The starting design was a 122-residue nanobody that lay with its CDR2 against a helical, largely nonpolar patch of an adenosylcobinamide kinase from Veillonellaceae, and its CDR3 along the neighbouring loops.

Target sequence: MGTLIVVTGGSRSGKSEFAENLARQRSKKTVYIATAVADDEEMKARVARHQKRRPKGWQTVEAACDLPNVTAQAACKYETVLIDSLTTYAASFLYAHRHDESQDTENAALQEMHSLAKAVKTNGATVIIVTDEVGSGIVPDNAVSRAFRDVLGSMNSVLAAEADRVYLSVAGLTVDLKKISVRAEEEI

Starting nanobody: QVQLVESGGGLVQAGGSLRLSCAASGLTSDILFVGWFRQAPGKEREFVAAILLRLFEKYADSVKGRFTISRDNSKNTQYLQMNSLKPEDTAVYYCAADSNLDALSSNSAEYWGQGTQVTVSS

Co-folded model of the target and the binder:
Amino acid sequence: MGTLIVVTGGSRSGKSEFAENLARQRSKKTVYIATAVADDEEMKARVARHQKRRPKGWQTVEAACDLPNVTAQAACKYETVLIDSLTTYAASFLYAHRHDESQDTENAALQEMHSLAKAVKTNGATVIIVTDEVGSGIVPDNAVSRAFRDVLGSMNSVLAAEADRVYLSVAGLTVDLKKISVRAEEEI
Amino acid sequence: QVQLVESGGGLVQAGGSLRLSCAASGLTSDILFVGWFRQAPGKEREFVAAILLRLFEKYADSVKGRFTISRDNSKNTQYLQMNSLKPEDTAVYYCAADSNLDALSSNSAEYWGQGTQVTVSS
Repeated sequence: MGTLIVVTGGSRSGKSEFAENLARQRSKKTVYIATAVADDEEMKARVARHQKRRPKGWQTVEAACDLPNVTAQAACKYETVLIDSLTTYAASFLYAHRHDESQDTENAALQEMHSLAKAVKTNGATVIIVTDEVGSGIVPDNAVSRAFRDVLGSMNSVLAAEADRVYLSVAGLTVDLKKISVRAEEEI
Repeated sequence: QVQLVESGGGLVQAGGSLRLSCAASGLTSDILFVGWFRQAPGKEREFVAAILLRLFEKYADSVKGRFTISRDNSKNTQYLQMNSLKPEDTAVYYCAADSNLDALSSNSAEYWGQGTQVTVSS
């Protein structure tokens, strides 16, 4: 029975640092899943930057697609899996589906996140997923940005519903949203 | 931290071509926008071209078909190839980067270069 933890927040919110610290405190057997292609010089610099912030000895696995399967395999070998980030994965996902109808793309994104959640729950590892909070800004003025916001928002909703913990980082401070969340039908 | 340095500007005759370069250093994993803006004398700064989400090219209507944005992954450098240049393209061109996509709408990329002058003579 695995544990799913989602860490969300805005850019420069401290979410990646919080997730890394959480992984370090939980286990010595942590693997990092990089969700961007790392054979690009730009991606190489990005991966190297994350590696500098991680404890020595963490292995890195790359996933631009097929994240549920990559995660399941990692969860069999490691006690903790850190995925940074769902944001980058959603961008690659949108690009891969750029010629599909938007309904088909959204349905595929939802199905993939359900498969990811299932892969986590059926294995014994703790999986920590870093993502961006979307939907609180001005609606973007271009179709690509709107589609990205929709895809990532849908992915976040599935994972947050399935997660054991959802953390929100703002300005370097982090709260456990599921400990303080309420349901409207329970408020009277 | 993040530094953006433009080069490649200059004087060119109408109908000619220039290639602008933007050398980037210190970019973080959360940068989702890298692109170009320009500002002509007495005018507001306007969007020219960008790569969104590291994958999608977007162009202002005024430059579509004439300008091409690209990158050289081995050099951390973005390029703006400008063909069929017109006197109206005369401006200072700025490289910009941002961690979100809202920066497209007018005015607040987190990071800016110093600018490079492009002058198109008739």

Residues are numbered sequentially along each chain, without an antibody numbering scheme. Nothing was measured in a laboratory: the structures were predicted, and a model's view of the interface decided each effect.

In CDR2, L52, L53, L55 and F56 together covered the target's A91, L94, Y95, V144 and F148, while R54 paired with its E42. In CDR3, L101, L104 and S105 rested on the target's S145, N142 and D141 respectively, S99 hydrogen-bonded to its S11, and E110 and Y111 engaged its R12. At the edge, S29 of CDR1 touched the target's R46, and framework R71 paired with its D40 and E42. This design served as the first running best.

The first mutant combined R to H at position 54 with Y to D at position 111, and was expected to leave affinity about unchanged. H54 gave up the salt bridge to the target's E42 and the contact with M43, settling against V37 instead. D111 turned a hydrogen bond with the target's R12 into a salt bridge. The loss and gain may have cancelled, or neither may have mattered much. Neither swap was kept.

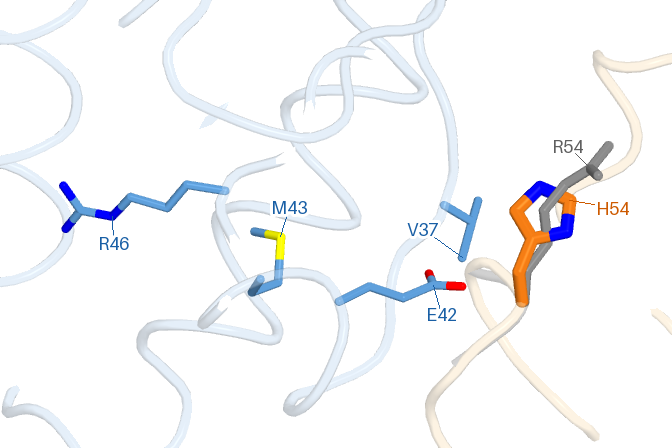
R to H at position 54 near the target's V37, E42 and M43, with the old side chain gray, the new one orange and target residues blue. Throughout, dashed lines are the polar contacts of just the one model drawn; some don't hold up in repeat predictions, and the text doesn't count them.

Swapping S to Y at position 105 made the nanobody less likely to bind, by the model. The small serine had sat against the target's D141, and with tyrosine no reliable pose emerged. The ring may have been hard to accommodate in this CDR3, and the serine stayed.

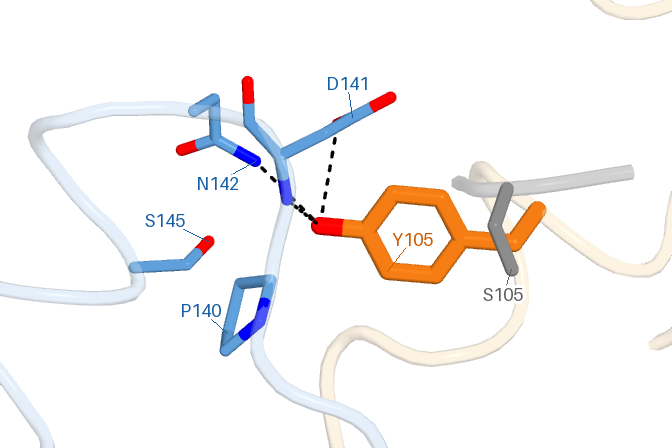
S to Y at position 105, beside the target's P140, D141 and N142.

S to L at position 29, together with F to L at position 56, was expected to reduce affinity sharply. S29 had touched the target's R46, and F56 had spanned its L94, Y95 and V144. The mutant could not be placed with confidence and was dropped. Leucine offers less surface than a flat aromatic ring, a plausible cost at 56, but the two swaps were not separated.

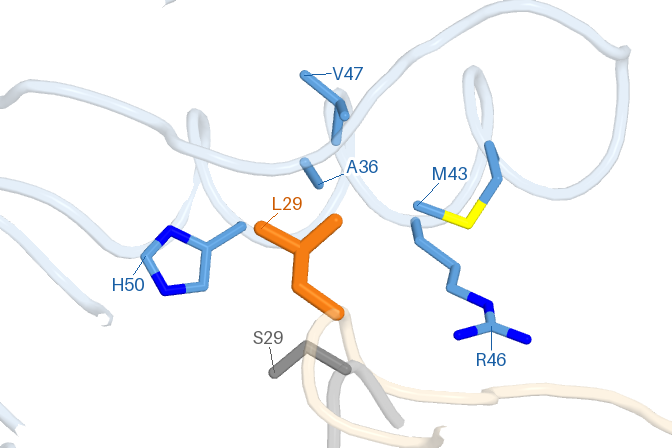
S to L at position 29, among the target's M43, R46, V47 and H50.

With L to Y at position 53, the model judged binding far less likely. Leucine had fitted against the target's A91 and F148, whereas the tyrosine mutant had no dependable pose. A longer side chain with a polar tip perhaps lacked room with the loops arranged as they then were. The running best was unchanged.

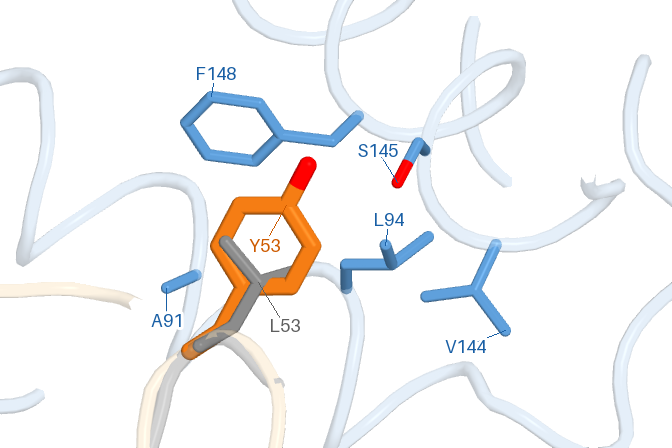
L to Y at position 53, with the target's A91, V144, S145 and F148.

A mutant carrying F to H at position 56 and L to M at position 104 was also much less likely to bind, by the model. Its placement was too uncertain to show what replaced the contacts of F56, or that of L104 with the target's N142. Histidine is smaller and more polar than phenylalanine and may suit L94 and V144 of the target poorly, though the methionine could have contributed. Both swaps were discarded.

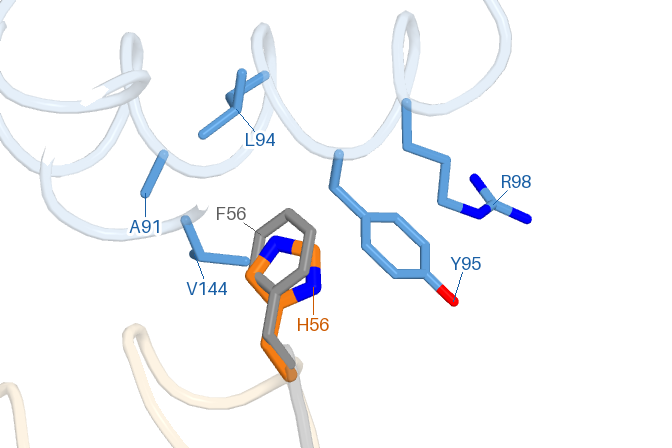
F to H at position 56, laid onto the earlier design's pose near the target's L94, Y95 and V144.

Changing S to D at position 29 left the predicted affinity about where it was. The aspartate still lay against the target's R46, and added salt bridges to R46 and R49 and a hydrogen bond to H50. Meanwhile the nanobody's L52 lost its packing on V144. Exposed charge pairs often repay little more than the cost of shedding water, which may explain why the swap earned no place.

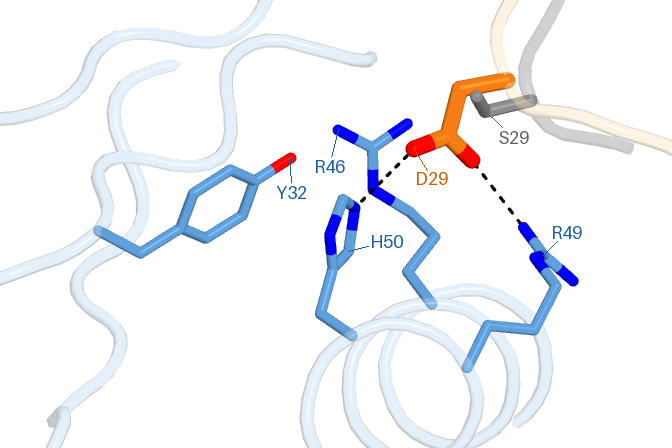
S to D at position 29, facing the target's R46, R49 and H50.

K to E at position 58 was expected to enhance affinity, and this mutant became the running best. Lysine had only grazed the target's N142, and glutamate grazed N142 and V144. Such faint contacts did not explain the gain, although reversing a charge can act over a longer range.

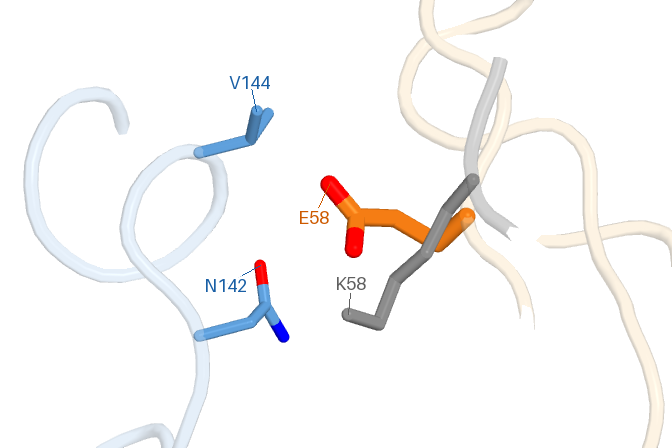
K to E at position 58, near the target's N142 and V144.

On that background, L to V at position 55 made binding neither more nor less likely, by the model. Valine leaned on the target's Y95 as leucine had, suggesting that a shorter nonpolar side chain sufficed. The running best retained leucine.

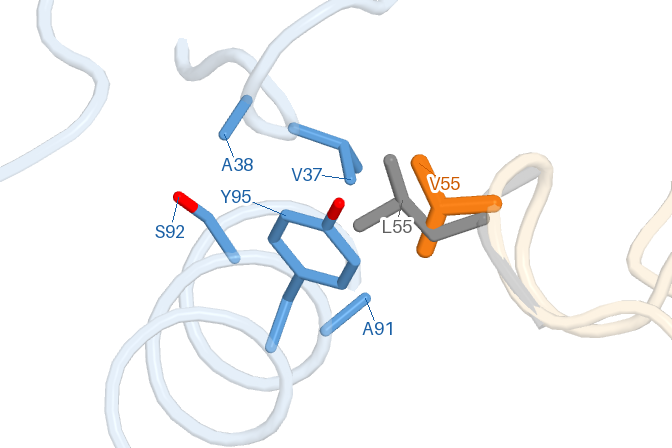
L to V at position 55, with the target's V37, A91 and Y95.

Replacing L with W at position 27 had no appreciable effect on predicted affinity. Leucine had merely brushed the target's R49, and tryptophan found no lasting partner, although the nanobody's L104 gained packing on N142. Bulk at this margin seemed to offer little, and it was not adopted.

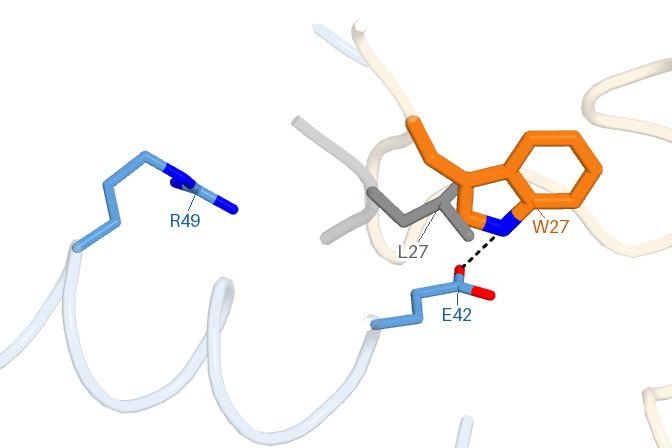
L to W at position 27, with the target's E42 and R49.

The pairing of L to P at position 52 and L to I at position 104 was expected to reduce affinity. Proline hardly reached the target's V144, on which leucine had packed, while position 104 kept only light contacts with D141, N142 and S145. New contacts from the nanobody's S29 to V47 and R54 to D39 evidently did not compensate. The proline, which also constrains the backbone, was the likelier culprit, but neither swap was tested alone or kept.

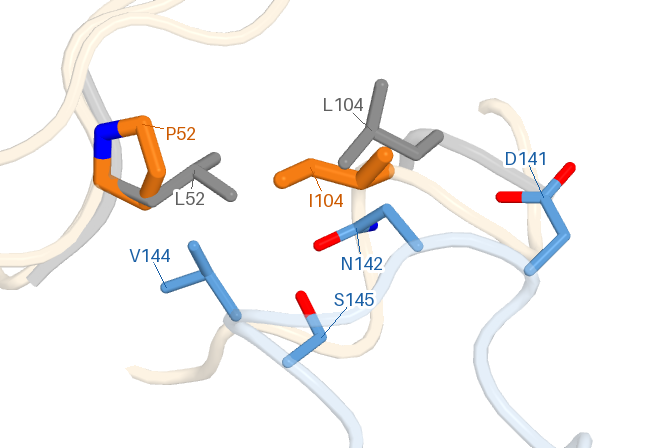
L to P at position 52 and L to I at position 104, around the target's D141, N142, V144 and S145.

Three swaps came together next: L to I at position 55, F to I at position 56 and S to D at position 99. Predicted affinity fell steeply, and the mutant was set aside. No credible pose remained to show the fate of the packing around the target's Y95 or the hydrogen bond to its S11. Since valine had been tolerated at 55, suspicion fell more on the lost ring at 56 or the new charge at 99.

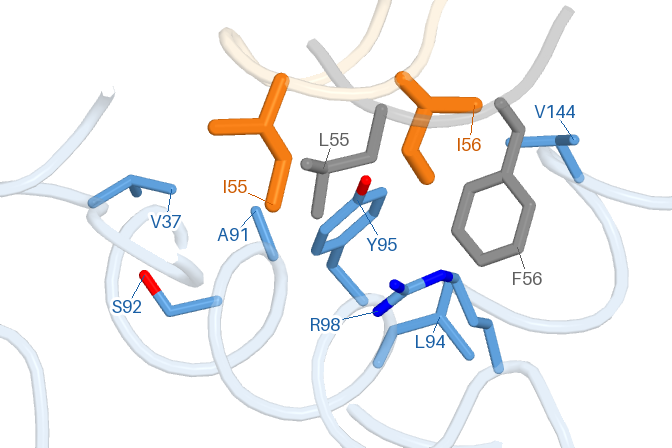
L to I at position 55 and F to I at position 56, by the target's L94, Y95 and V144.

L to Y at position 53 returned, accompanied by L to P at position 101, and the model found this mutant more likely to bind. Y53 covered the target's V144, S145 and F148 and hydrogen-bonded to S145. Where L101 had packed on S145 and F148, P101 made backbone hydrogen bonds to N142 and S145. The nanobody's D102 and L104 also gained backbone bonds to D141, while S99 released S11. Tyrosine alone had fared badly in the starting design, so removing L101 may have freed the space it needed, though E58 was now present too. This became the running best.

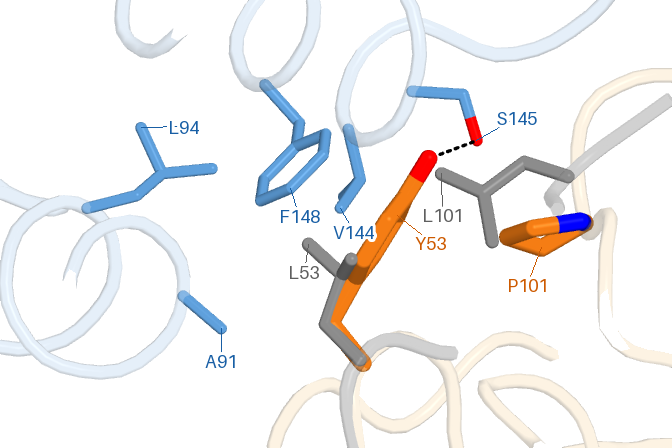
L to Y at position 53 and L to P at position 101, with the target's V144, S145 and F148.

A mutant with I to A at position 31, L to F at position 32 and R to G at position 54 was expected to enhance affinity further, and all three swaps were carried forward. Position 31 had no stable target contact before or after. F32 reached the target's T87, which leucine had not, and G54 surrendered the arginine's contact with V37. The pose shifted, and P101 exchanged its backbone hydrogen bonds for packing on the target's T87, D132 and F148. The gain may have come from this reseating, and no single swap could claim it.

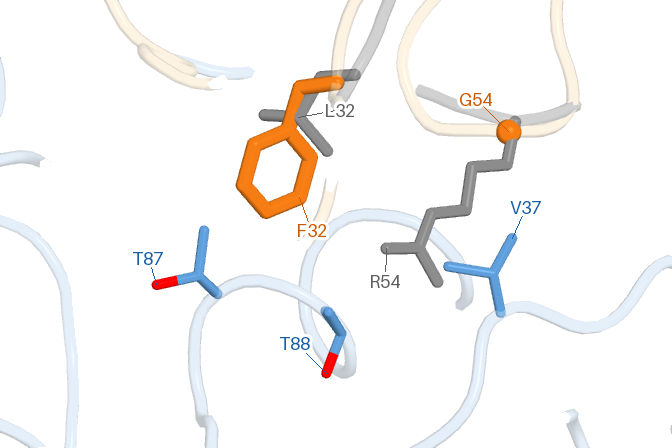
L to F at position 32 and R to G at position 54, near the target's V37, T87 and T88.

Y to A at position 53, D to P at position 102 and Y to P at position 111 together made binding far less likely, by the model. Alanine scarcely touched the nonpolar patch that tyrosine had filled. D102 had packed on the target's V134, bonded to the G135 backbone and paired with R149, whereas proline only rested on D132. P111 lost the hydrogen bond to R12, and P101 lost its packing as the pose moved. With so much removed at once, the blame could not be divided, and none of the swaps survived.

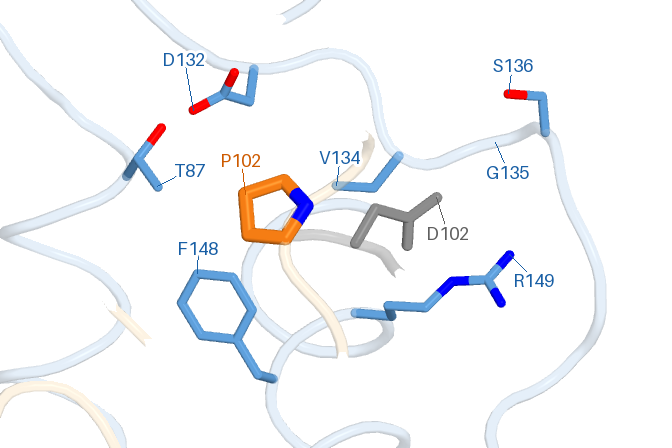
D to P at position 102, with the target's D132, V134, G135 and R149.

Tried on the current running best, S to Y at position 105 was expected to reduce affinity greatly. Serine had by now formed a hydrogen bond to the target's D141, but tyrosine lay against N142 instead. The pose shifted, costing the nanobody's S106 its backbone bond to D141, F32 its contact with T87 and Y53 its packing on S145. One bulky residue apparently unsettled all three loops, so serine remained.

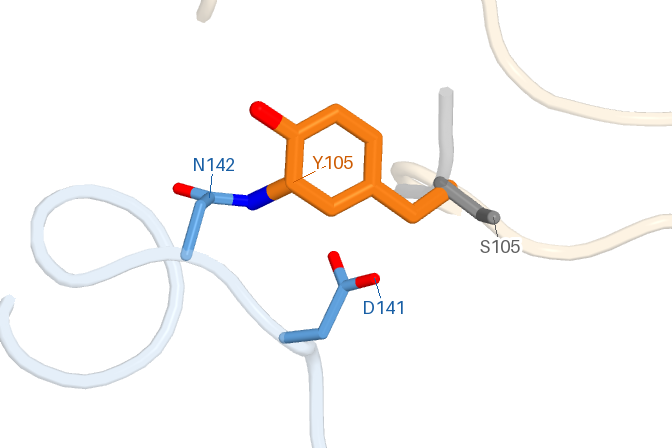
S to Y at position 105, next to the target's D141 and N142.

L to I at position 52 with Y to L at position 53 gave essentially the same predicted affinity. I52 only skimmed the target's V144, and L53 held A91 and F148 but let go of V144 and S145. The nanobody's D102 added hydrogen bonds to the target backbone at S136 and G137, perhaps offsetting this. Tyrosine was thus not indispensable, although the running best kept it.

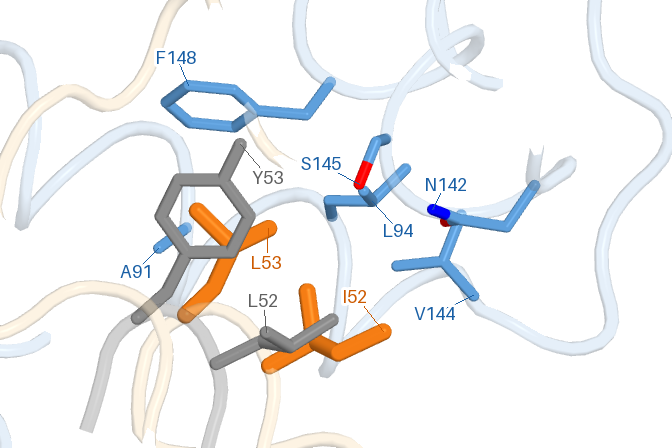
L to I at position 52 and Y to L at position 53, with the target's A91, V144, S145 and F148.

The swap of S to T at position 106 was expected to enhance affinity and produced a new running best. Both residues hydrogen-bonded to the target's D141 through backbone and side chain, so the contacts did not account for the difference. Threonine's branched side chain may have steadied the loop while preserving the hydroxyl.

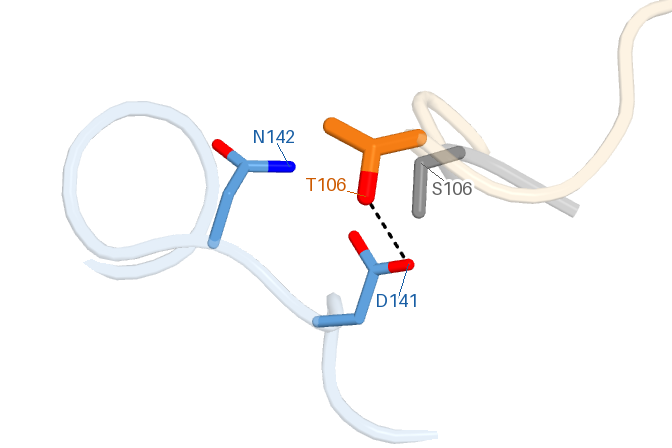
S to T at position 106, beside the target's D141 and N142.

S to T at position 99 combined with S to Y at position 105 was about as likely to bind as the running best, by the model. T99, like serine, was barely in contact with the target's S11. Y105 lost the bond to D141 but lay on I138 and P140, bonding to the I138 backbone. The nanobody's L55 and D102 gained packing, while its D30 lost salt bridges to R46 and R49 and its N107 released D141. With T99 and T106 present, the ring apparently found a tolerable place, but neither new swap was kept.

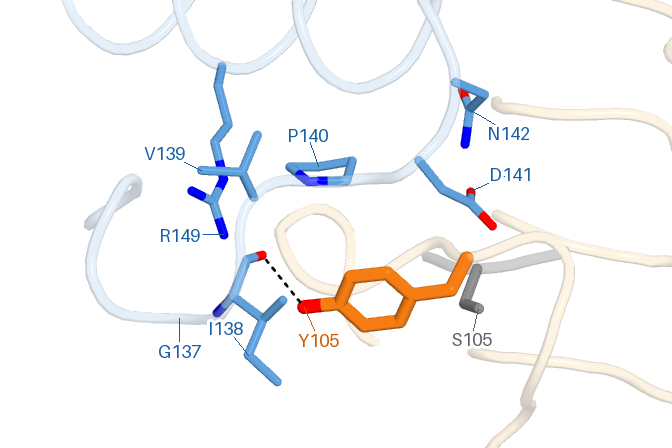
S to Y at position 105, with the target's I138, P140 and D141.

The best design overall was therefore the mutant that introduced T106, which also carried A31, F32, Y53, G54, E58 and P101. It had a confidently modelled interface and was predicted to be far more likely to bind than the start.

Final nanobody: QVQLVESGGGLVQAGGSLRLSCAASGLTSDAFFVGWFRQAPGKEREFVAAILYGLFEEYADSVKGRFTISRDNSKNTQYLQMNSLKPEDTAVYYCAADSNPDALSTNSAEYWGQGTQVTVSS

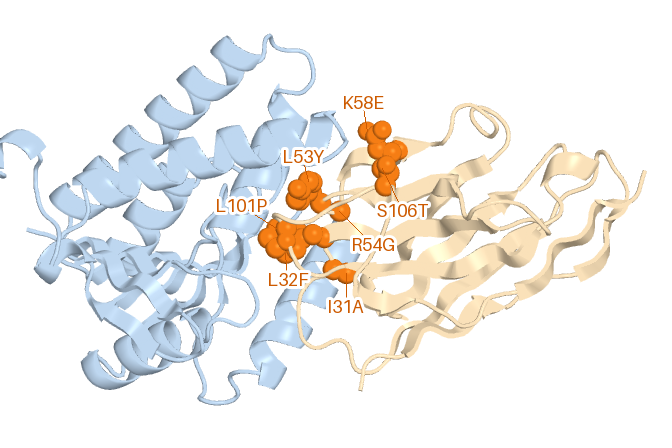
The final complex, with the target pale blue, the nanobody pale orange and the side chains that differ from the start as orange spheres.

Taken together, the predictions favored a nonpolar CDR2 face on the target's A91, L94, Y95, V144 and F148. That meant leucine at nanobody position 52, tyrosine or leucine at 53, a modest aliphatic residue at 55 and phenylalanine at 56. Tyrosine at 53 was favored only alongside P101. That proline and F32 shared the target's T87 in a design that also had A31 and G54, and glutamate was preferred to lysine at 58 for reasons the contacts left open.

Around this core, the predictions favored polar partners: D102 for the target's G135 backbone and R149, and S105, T106 and N107 for its D141. The nanobody's D30 paired with R46 and R49, and E110 with R12, although neither was varied. Extra salt bridges and bulk at the rim brought no predicted gain. The changes to avoid were tyrosine alone at 105 and, with less certainty because they came in combination, any replacement of F56, proline at 52 or 102, and alanine at 53.